# Refining a nanobody against a PadR family regulator

The starting design is a nanobody (VHH) of 116 residues, set against a PadR family transcriptional regulator from *Actinophytocola* sp. Residues are numbered sequentially along each chain, not by an antibody scheme.

Target: METSQLLKGVLDLAVLAVLRDEDGYGYDVLRRLRQAGLEEVGDASVYGTLRRLFNAGALTSYVVPSEEGPHRKYYGLNDTGRQRLAESGKTWRAFADTMDSLLGAAA

Starting nanobody: EVKLVESGGGLVQPGGSLRLSCAASGSTFIIELMGWYRQTPGKQRDLVADIFDDGDANYGDSVKGRFTISRDNTKNTVYLQMNSLKPEDTAVYYCYGLAFNGRYYWGQGTQVTVSS

This is the structural model for those sequences.
Amino acid sequence: METSQLLKGVLDLAVLAVLRDEDGYGYDVLRRLRQAGLEEVGDASVYGTLRRLFNAGALTSYVVPSEEGPHRKYYGLNDTGRQRLAESGKTWRAFADTMDSLLGAAA
Amino acid sequence: EVKLVESGGGLVQPGGSLRLSCAASGSTFIIELMGWYRQTPGKQRDLVADIFDDGDANYGDSVKGRFTISRDNTKNTVYLQMNSLKPEDTAVYYCYGLAFNGRYYWGQGTQVTVSS
């Protein structure tokens, strides 16, 4: 199973986790996901995830003027987003524990 | 390759109107931010207006209330309706786009001249 198929199931969680650490604009979030090891994550997938989470009420957004360049739209977690991260993180940990058990101690 | 193509510039009398268009070609994805800067000879480019793909728009102070920016995401095209034009609006207007992947693009510019 390719990493990209695993990612489809968890990209919302990964984006929420990145934004928990620090607010970010879209390209910044993409870079942080790749630096964390999700190297094949694409810009369209991150863009769609940010829009979906925002429309679901999990994110705030604000525009920051640049000194000399274009405006940037930053995203951050609101209370709904933090709750969703906690709940999804718990679900992920339970799933990961189940898979570890099924695969055995020597994985 | 993404290319930005402006149109709609020209000569107009004070108080008149123009509508600029800028289409992004060569892209299969939505350009996150599109807009215009303008430049008069000997000066730096100034923000006129920009608009995000969700419709969130920003305007330079000198054009608020006179200019309206809009976009059609299905065509990756941004529009600038310029009303109540003044001689100080005379400039080269450059289309600008910022893609989600961090790349930015500039058009070649279109001249707007407001003179009696």
């Amino acid at each position: 199973m390719e990493t990209s198929q695993l990612l489809k199931g968890v990209l919302d969680l990964a984006v929420l986790a990145v934004l928990r650490d620090e607010d970010g604009y879209g390209y910044d979030v993409l870079r942080r996901l790749r630096q964390a090891g999700l190297e094949e994550v694409g810009d369209a997938s991150v863009y769609g995830t940010l829009r979906r989470l925002f429309n679901a009420g999990a994110l705030t957004s604000y525009v920051v003027p640049s000194e000399e360049g274009p405006h940037r739209k930053y995203y951050g977690l609101n209370d709904t987003g933090r709750q969703r991260l906690a709940e999804s993180g718990k679900t992920w940990r339970a799933f990961a524990d189940t898979m570890d058990s099924l695969l055995g101690a020597a994985a | 390759e993404v290319k930005l193509v402006e149109s709609g510039g020209g000569l107009v009398q004070p108080g008149g109107s123009l509508r600029l268009s800028c289409a992004a070609s060569g892209s299969t994805f939505i350009i996150e931010l599109m807009g215009w800067y303008r430049q008069t000879p000997g000066k730096q480019r100034d923000l006129v207006a920009d608009i995000f793909d969700d419709g969130d728009a920003n305007y330079g102070d000198s054009v608020k209330g006179r200019f309206t920016i809009s976009r059609d995401n299905t065509k990756n095209t941004v529009y600038l309706q310029m009303n109540s034009l003044k001689p100080e609006d005379t400039a080269v207007y450059y289309c600008y786009g910022l893609a989600f992947n961090g790349r930015y693009y500039w058009g070649q510019g279109t001249q707007v001249t407001v003179s009696s």

The nanobody spans a helical surface and a nearby loop flanked by strands. Its CDR3 residue Phe100 lies against the target's helical Gly26, Asp43, Val46, Tyr47 and Leu50. In CDR2, Phe52 rests on the target's Val63, His71, Arg72 and Lys73, while Asp54 and Asp56 form salt bridges with Lys73. The binder's Leu33, Tyr96 and Leu98 gather around Pro70 in the target loop.

All structures and binding effects here are computed, not measured, and may be mistaken. Each variant is made from, and compared with, the template: the best design so far.

## 1. Phe29→Gly

Against the starting design, the Phe29→Gly variant is predicted to bind tighter. Neither residue at this CDR1 position keeps a steady contact with the target, so the contacts do not explain the gain. Glycine may let the loop settle differently. The variant becomes the template.

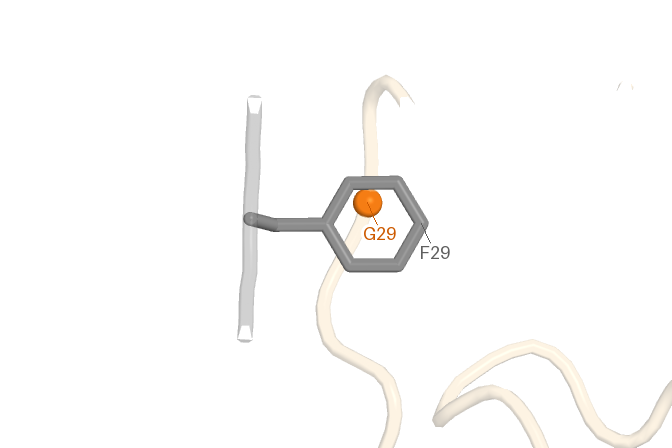
Phe29→Gly, with no target residue near enough to draw; close-ups show the old side chain in gray, the new in orange and target residues in blue. Only one of the repeated predictions is pictured each time, with dashes for its possible hydrogen bonds; a bond that most other predictions lack is treated as absent in the text.

## 2. Phe52→Leu

Incorporating Phe52→Leu is expected to reduce affinity sharply. The CDR2 phenylalanine lies across the target's Val63, His71, Arg72 and Lys73, whereas the leucine variant yields no reliable binding geometry. Hydrophobicity alone seems insufficient, perhaps because leucine lacks the ring's broad, flat face. Phe52 stays.

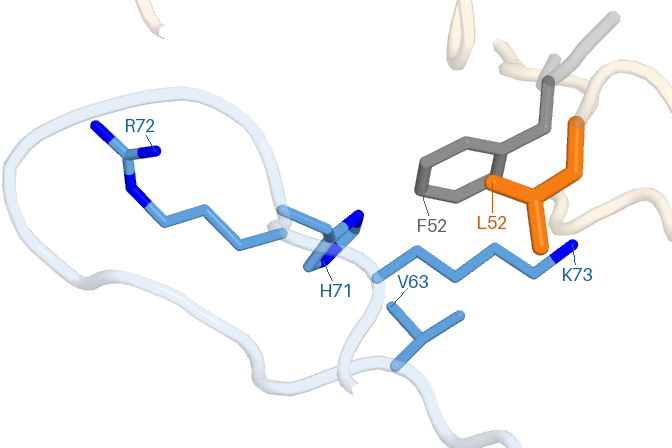
Phe52→Leu beside the target's Val63, His71, Arg72 and Lys73.

## 3. Asp54→Tyr/Asn101→Thr

With Asp54→Tyr/Asn101→Thr on the binder, predicted binding falls far below the template's. Asp54 in CDR2 forms a salt bridge with the target's Lys73, and Asn101 in CDR3 only grazes the target's Tyr27 and Asp43. The variant cannot be placed on the target with confidence. Losing the charge pair is a plausible cause, but the two mutations cannot be judged separately. Neither is kept.

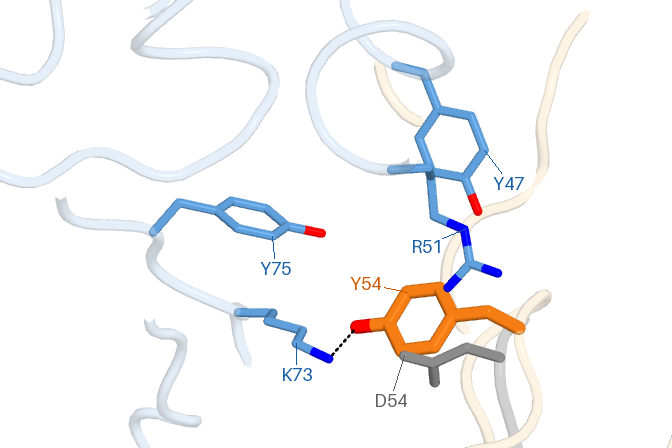
Asp54→Tyr near the target's Tyr47, Arg51, Lys73 and Tyr75.

## 4. Leu98→Arg/Tyr104→Gln

Leu98→Arg/Tyr104→Gln is predicted to leave the nanobody better able to bind. Both positions are in CDR3. Leu98 rests against the target's Arg72, whereas Arg98 hydrogen-bonds to the backbone of the target's His71, despite bringing a like charge near Arg72. Gln104 only brushes the target's Pro70, giving up the tyrosine's packing there and its hydrogen bond to Arg72.

Elsewhere, the binder's Asp50 gains a bond to the His71 backbone and its Asp56 packs against Lys73, while its Leu33 leaves His71. The new backbone bonds may outweigh the losses, though neither mutation can be credited alone. Both enter the template.

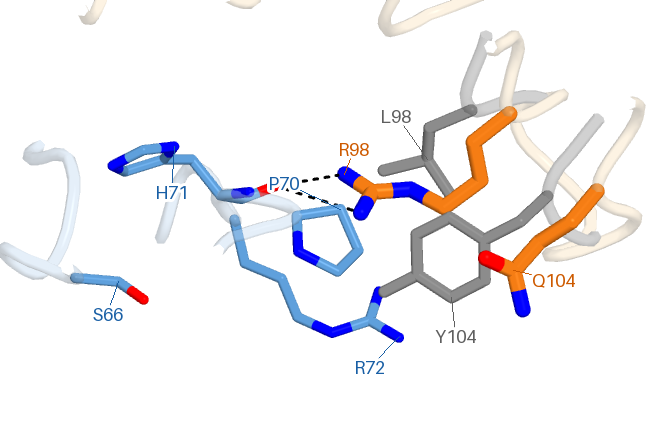
Leu98→Arg/Tyr104→Gln with the target's Ser66, Pro70, His71 and Arg72.

## 5. Arg98→Glu

Compared with the template, the Arg98→Glu variant binds more weakly in the model. A negative charge might seem a better neighbor for the target's Arg72, but the glutamate forms no salt bridge and merely skims the target's Pro70. The binder's Arg98 and Asp50 bonds to the His71 backbone both disappear. Donating a hydrogen bond appears to matter more here than matching charge, and Arg98 is retained.

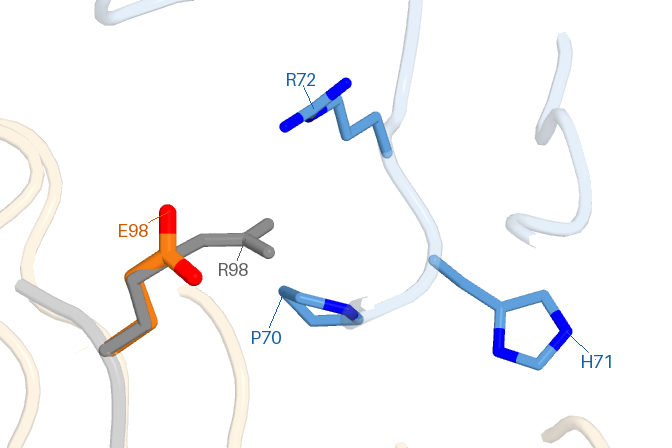
Arg98→Glu beside the target's Pro70, His71 and Arg72.

## 6. Asp53→Asn

Introducing Asp53→Asn is expected to leave affinity about the same. Both CDR2 side chains pack against the target's Tyr47 and hydrogen-bond to it. The amide closely matches the acid in shape, so the negative charge seems dispensable here. The template keeps Asp53.

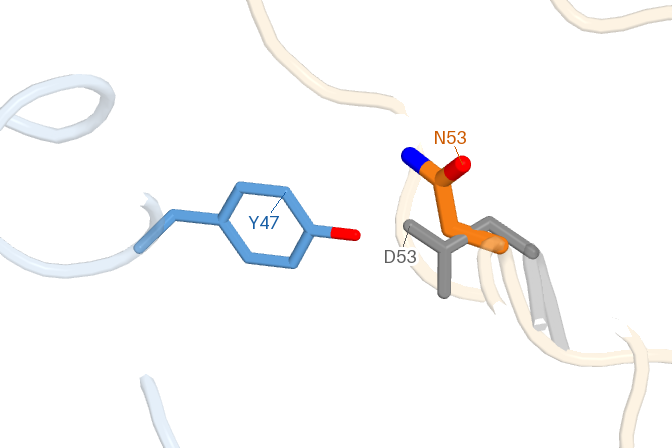
Asp53→Asn next to the target's Tyr47.

## 7. Asp53→Trp

With Asp53→Trp, predicted binding goes down. Tryptophan packs on the target's Tyr47 and Arg51 and trades the hydrogen bond to Tyr47 for one to Tyr75. However, the binder's Ile30 loses the target's Ala44, its Leu33 loses Pro70, and its Asp50 loses the His71 backbone. The rigid, bulky ring may make its own contacts at its neighbors' expense. The mutation is dropped.

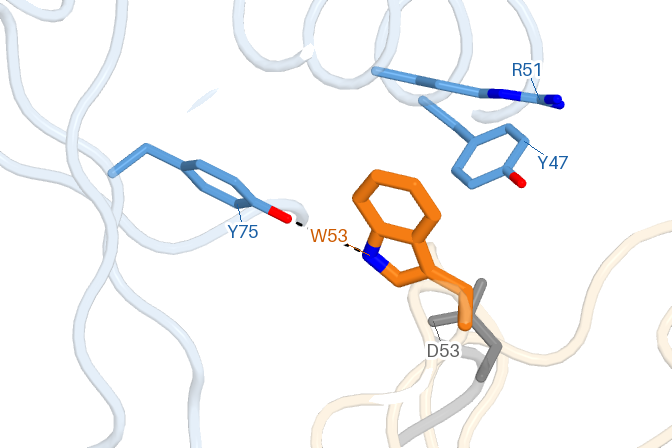
Asp53→Trp among the target's Tyr47, Arg51 and Tyr75.

## 8. Arg98→Gln

The Arg98→Gln variant is modelled as less able to bind the target. Glutamine removes the like charge near the target's Arg72 but makes only glancing contact with Pro70, His71 and Arg72. The His71 backbone again loses its bonds from binder positions 98 and 50. Glutamine can donate hydrogen bonds, so it probably lacks arginine's reach. Arg98 remains.

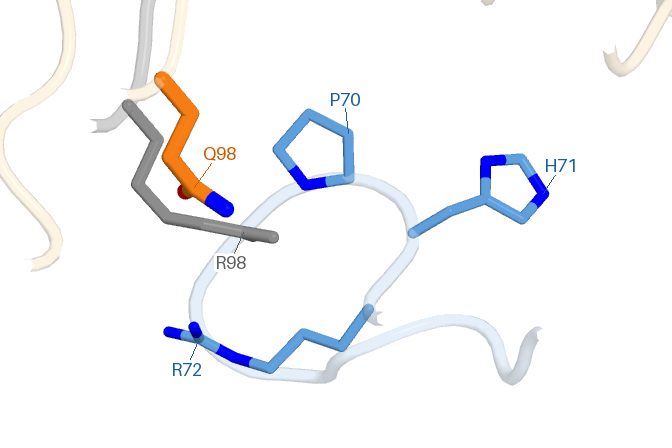
Arg98→Gln beside the target's Pro70, His71 and Arg72.

## 9. Phe52→Tyr

Set against the template, the Phe52→Tyr variant is predicted to bind far more weakly. Adding just a hydroxyl to the ring that covers the target's Val63, His71, Arg72 and Lys73 leaves no dependable model of the complex. Taken with the leucine result, this suggests a close fit that needs a flat ring and cannot accommodate a polar tip. Phe52 is kept.

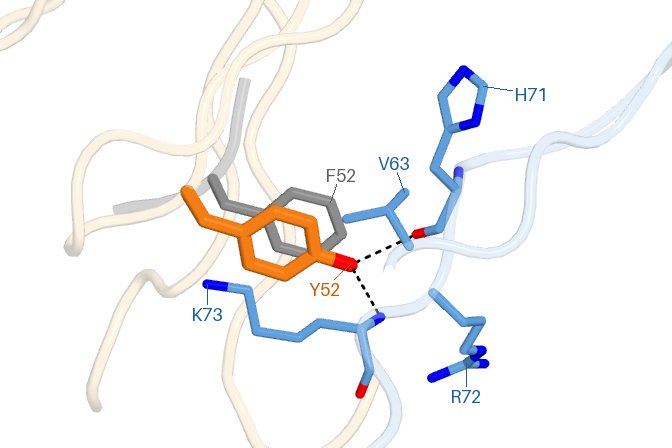
Phe52→Tyr with the target's Val63, His71, Arg72 and Lys73.

## 10. Asn58→Asp

Incorporating Asn58→Asp lowers the computed affinity. Either residue at this CDR2 position packs on the target's His71, so the direct contact does not explain the decline. The binder loses the same outlying contacts as with Trp53: Ile30 with Ala44, Leu33 with Pro70, and Asp50 with the His71 backbone. An added charge may unsettle an already acidic CDR2. Asn58 stays.

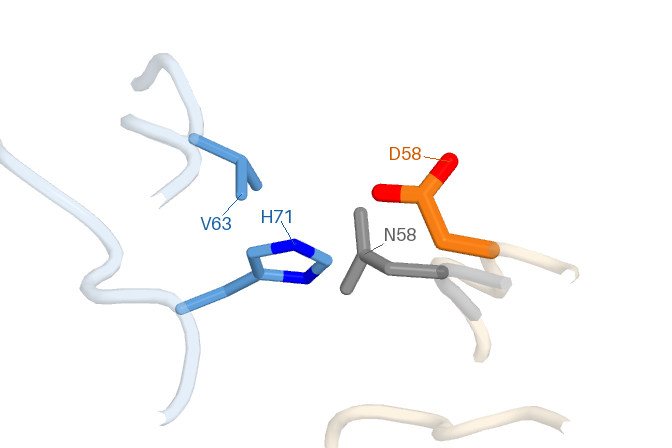
Asn58→Asp near the target's Val63 and His71.

## 11. Phe100→Lys

Phe100→Lys on the binder brings a large drop in predicted binding. Of the target residues under the CDR3 phenylalanine, lysine keeps Asp43 and Tyr47 but loses Gly26, Val46 and Leu50. Its backbone hydrogen-bonds to Tyr47, yet no salt bridge forms with Asp43.

The nanobody also shifts, its Ile30 leaving the target's Ala44 and Tyr47 and its Asp53 losing the bond to Tyr47. A slender, charged chain seems a poor filler for this largely nonpolar patch. The template is unchanged.

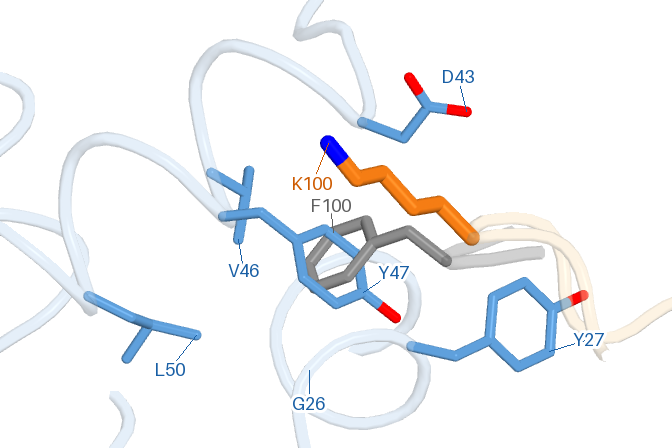
Phe100→Lys amid the target's Gly26, Tyr27, Asp43, Val46, Tyr47 and Leu50.

## 12. Asp54→Asn

Asp54→Asn is expected to leave the nanobody much less able to bind. The salt bridge with the target's Lys73 becomes a neutral hydrogen bond. The binder's Asp56 also stops packing on Lys73, and its Asp50 lets go of the His71 backbone. The same swap is tolerated at position 53, which suggests that position 54 specifically needs its charge. Asp54 is retained.

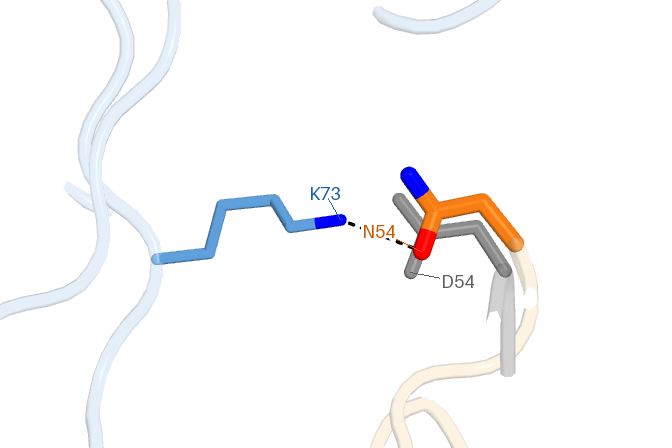
Asp54→Asn beside the target's Lys73.

## 13. Asp53→Arg/Gly102→Asp

Relative to the template, the Asp53→Arg/Gly102→Asp variant is predicted to bind tighter. In CDR2, Arg53 still packs on the target's Tyr47 but no longer hydrogen-bonds to it. In CDR3, Gly102 scarcely reaches the target's Tyr27, whereas Asp102 packs against it and forms a salt bridge with the target's Arg72.

That bridge is a plausible source of the gain, although neither mutation is tested alone. The binder's Asp50 loses its bond to the His71 backbone here too, so that loss need not be decisive. Both mutations join the template.

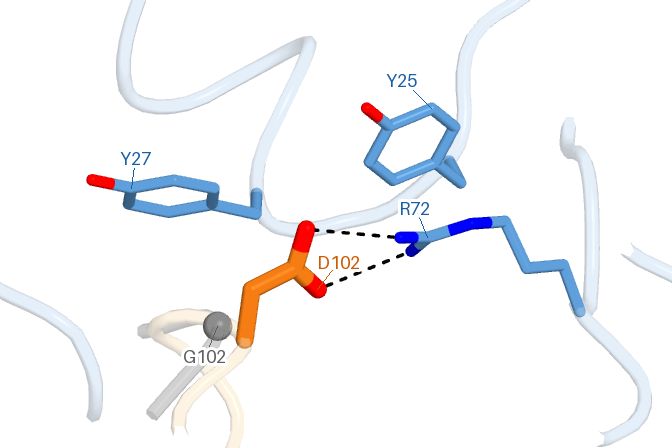
Gly102→Asp with the target's Tyr25, Tyr27 and Arg72.

## 14. Phe100→Asp

Introducing Phe100→Asp is expected to cut affinity severely. Aspartate touches the target's Asp43 and Tyr47 but abandons Gly26, Leu30 and Val46, and it sets a negative charge beside that of Asp43. The binder's Glu32 gains contact with Tyr47, while its Ile30 and Arg53 lose theirs and its Asp54 stops packing on the target's Arg51. Since both charges fare badly at position 100, lost nonpolar bulk is the likely common cause. Phe100 stays.

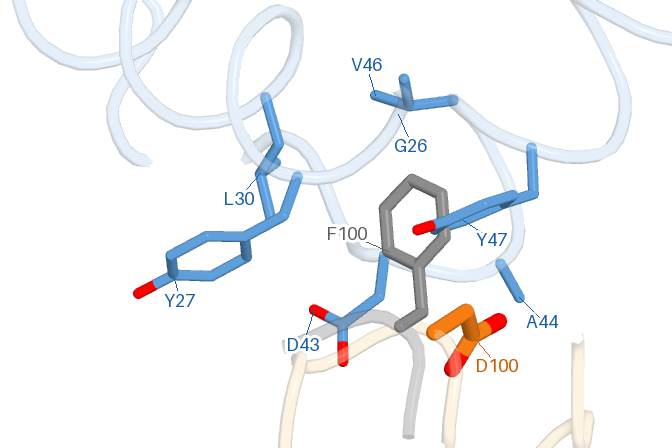
Phe100→Asp amid the target's Gly26, Tyr27, Leu30, Asp43, Ala44, Val46 and Tyr47.

## 15. Tyr96→Trp

With Tyr96→Trp, predicted binding is essentially flat. Both CDR3 rings pack on the target's Pro70, and the binder's Leu33 regains contact with His71. Proline sits well against aromatic faces, and tyrosine apparently offers enough surface already. The template keeps Tyr96.

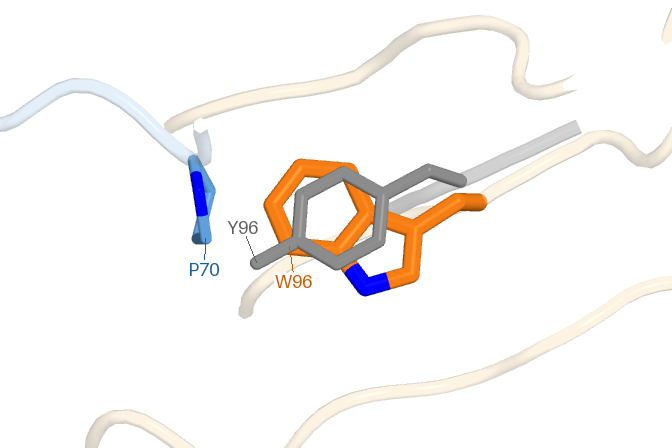
Tyr96→Trp against the target's Pro70.

## 16. Arg98→Phe

The Arg98→Phe variant is modelled as far less able to bind. Phenylalanine packs on the target's Pro70 but cannot supply arginine's hydrogen bond to the His71 backbone. The binder's Asp50 stops packing on His71, while its Phe100 picks up the target's Tyr27. As with glutamate and glutamine, the missing backbone bond probably matters, and a rigid ring may add strain. Arg98 remains.

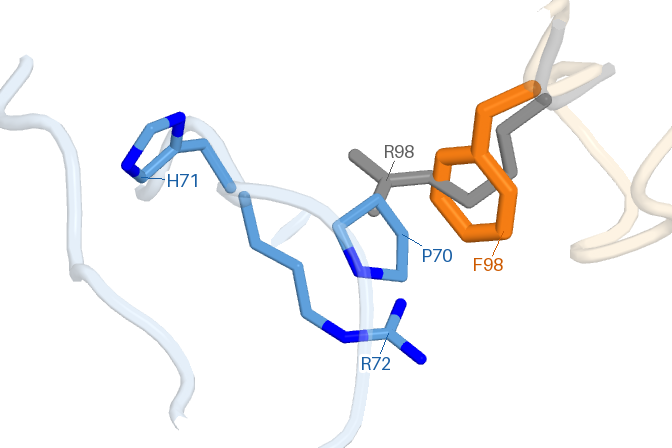
Arg98→Phe beside the target's Pro70, His71 and Arg72.

## 17. Asp54→Glu

Against the template, the Asp54→Glu variant has tighter predicted binding. Glutamate preserves the packing on the target's Arg51 and the salt bridges with Arg51 and Lys73. It also reaches the target's Tyr47, packing against it and forming a hydrogen bond. The binder's framework Leu47 meets the target's Glu68, and its Asp50 recovers the His71 backbone bond. The extra methylene seems to add reach while keeping the needed charge, and the mutation is adopted.

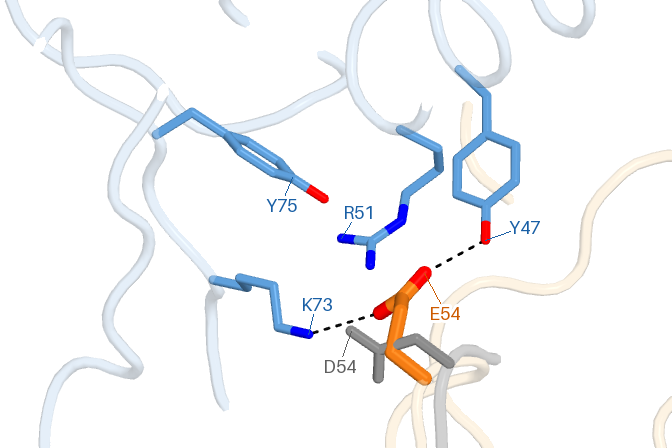
Asp54→Glu among the target's Tyr47, Arg51, Lys73 and Tyr75.

## What the target wants from a binder

The best design carries Phe29→Gly/Asp53→Arg/Asp54→Glu/Leu98→Arg/Gly102→Asp/Tyr104→Gln. It is predicted to bind far better than the starting nanobody, and its interface is modelled with confidence.

Final nanobody: EVKLVESGGGLVQPGGSLRLSCAASGSTGIIELMGWYRQTPGKQRDLVADIFREGDANYGDSVKGRFTISRDNTKNTVYLQMNSLKPEDTAVYYCYGRAFNDRQYWGQGTQVTVSS

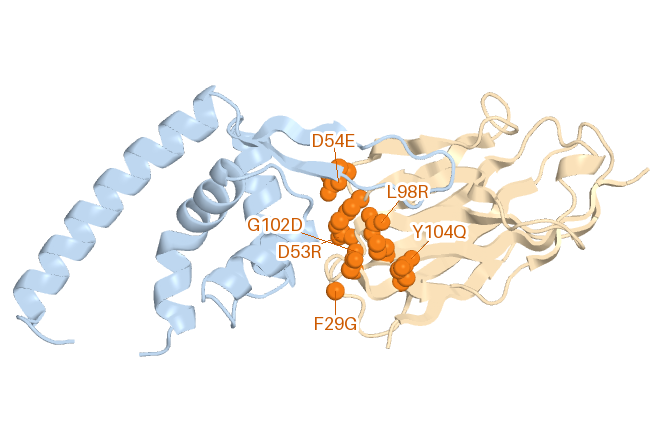
The whole final complex, with the target in pale blue, the binder in pale orange and side chains that differ from the start as orange spheres.

The predictions favor phenylalanine at two binder positions: 100, on the target's largely nonpolar helical patch, and 52, across the target's Val63 and His71 to Lys73. They also favor an acid at 54, preferably glutamate, facing the target's Arg51 and Lys73, and arginine at 98 to reach the target's His71 backbone. Asp102, paired with the target's Arg72, looks useful but is only seen together with Arg53. Binder position 96 accepts tyrosine or tryptophan, position 53 tolerates several polar side chains, and position 29 does better with glycine than with phenylalanine.

On the binder, the predictions argue against a charge at 100, leucine or tyrosine at 52, a neutral residue at 54, tryptophan at 53 and aspartate at 58. They also discourage replacing Arg98 merely to relieve its like charge with the target's Arg72, since the backbone hydrogen bond appears to be worth that cost.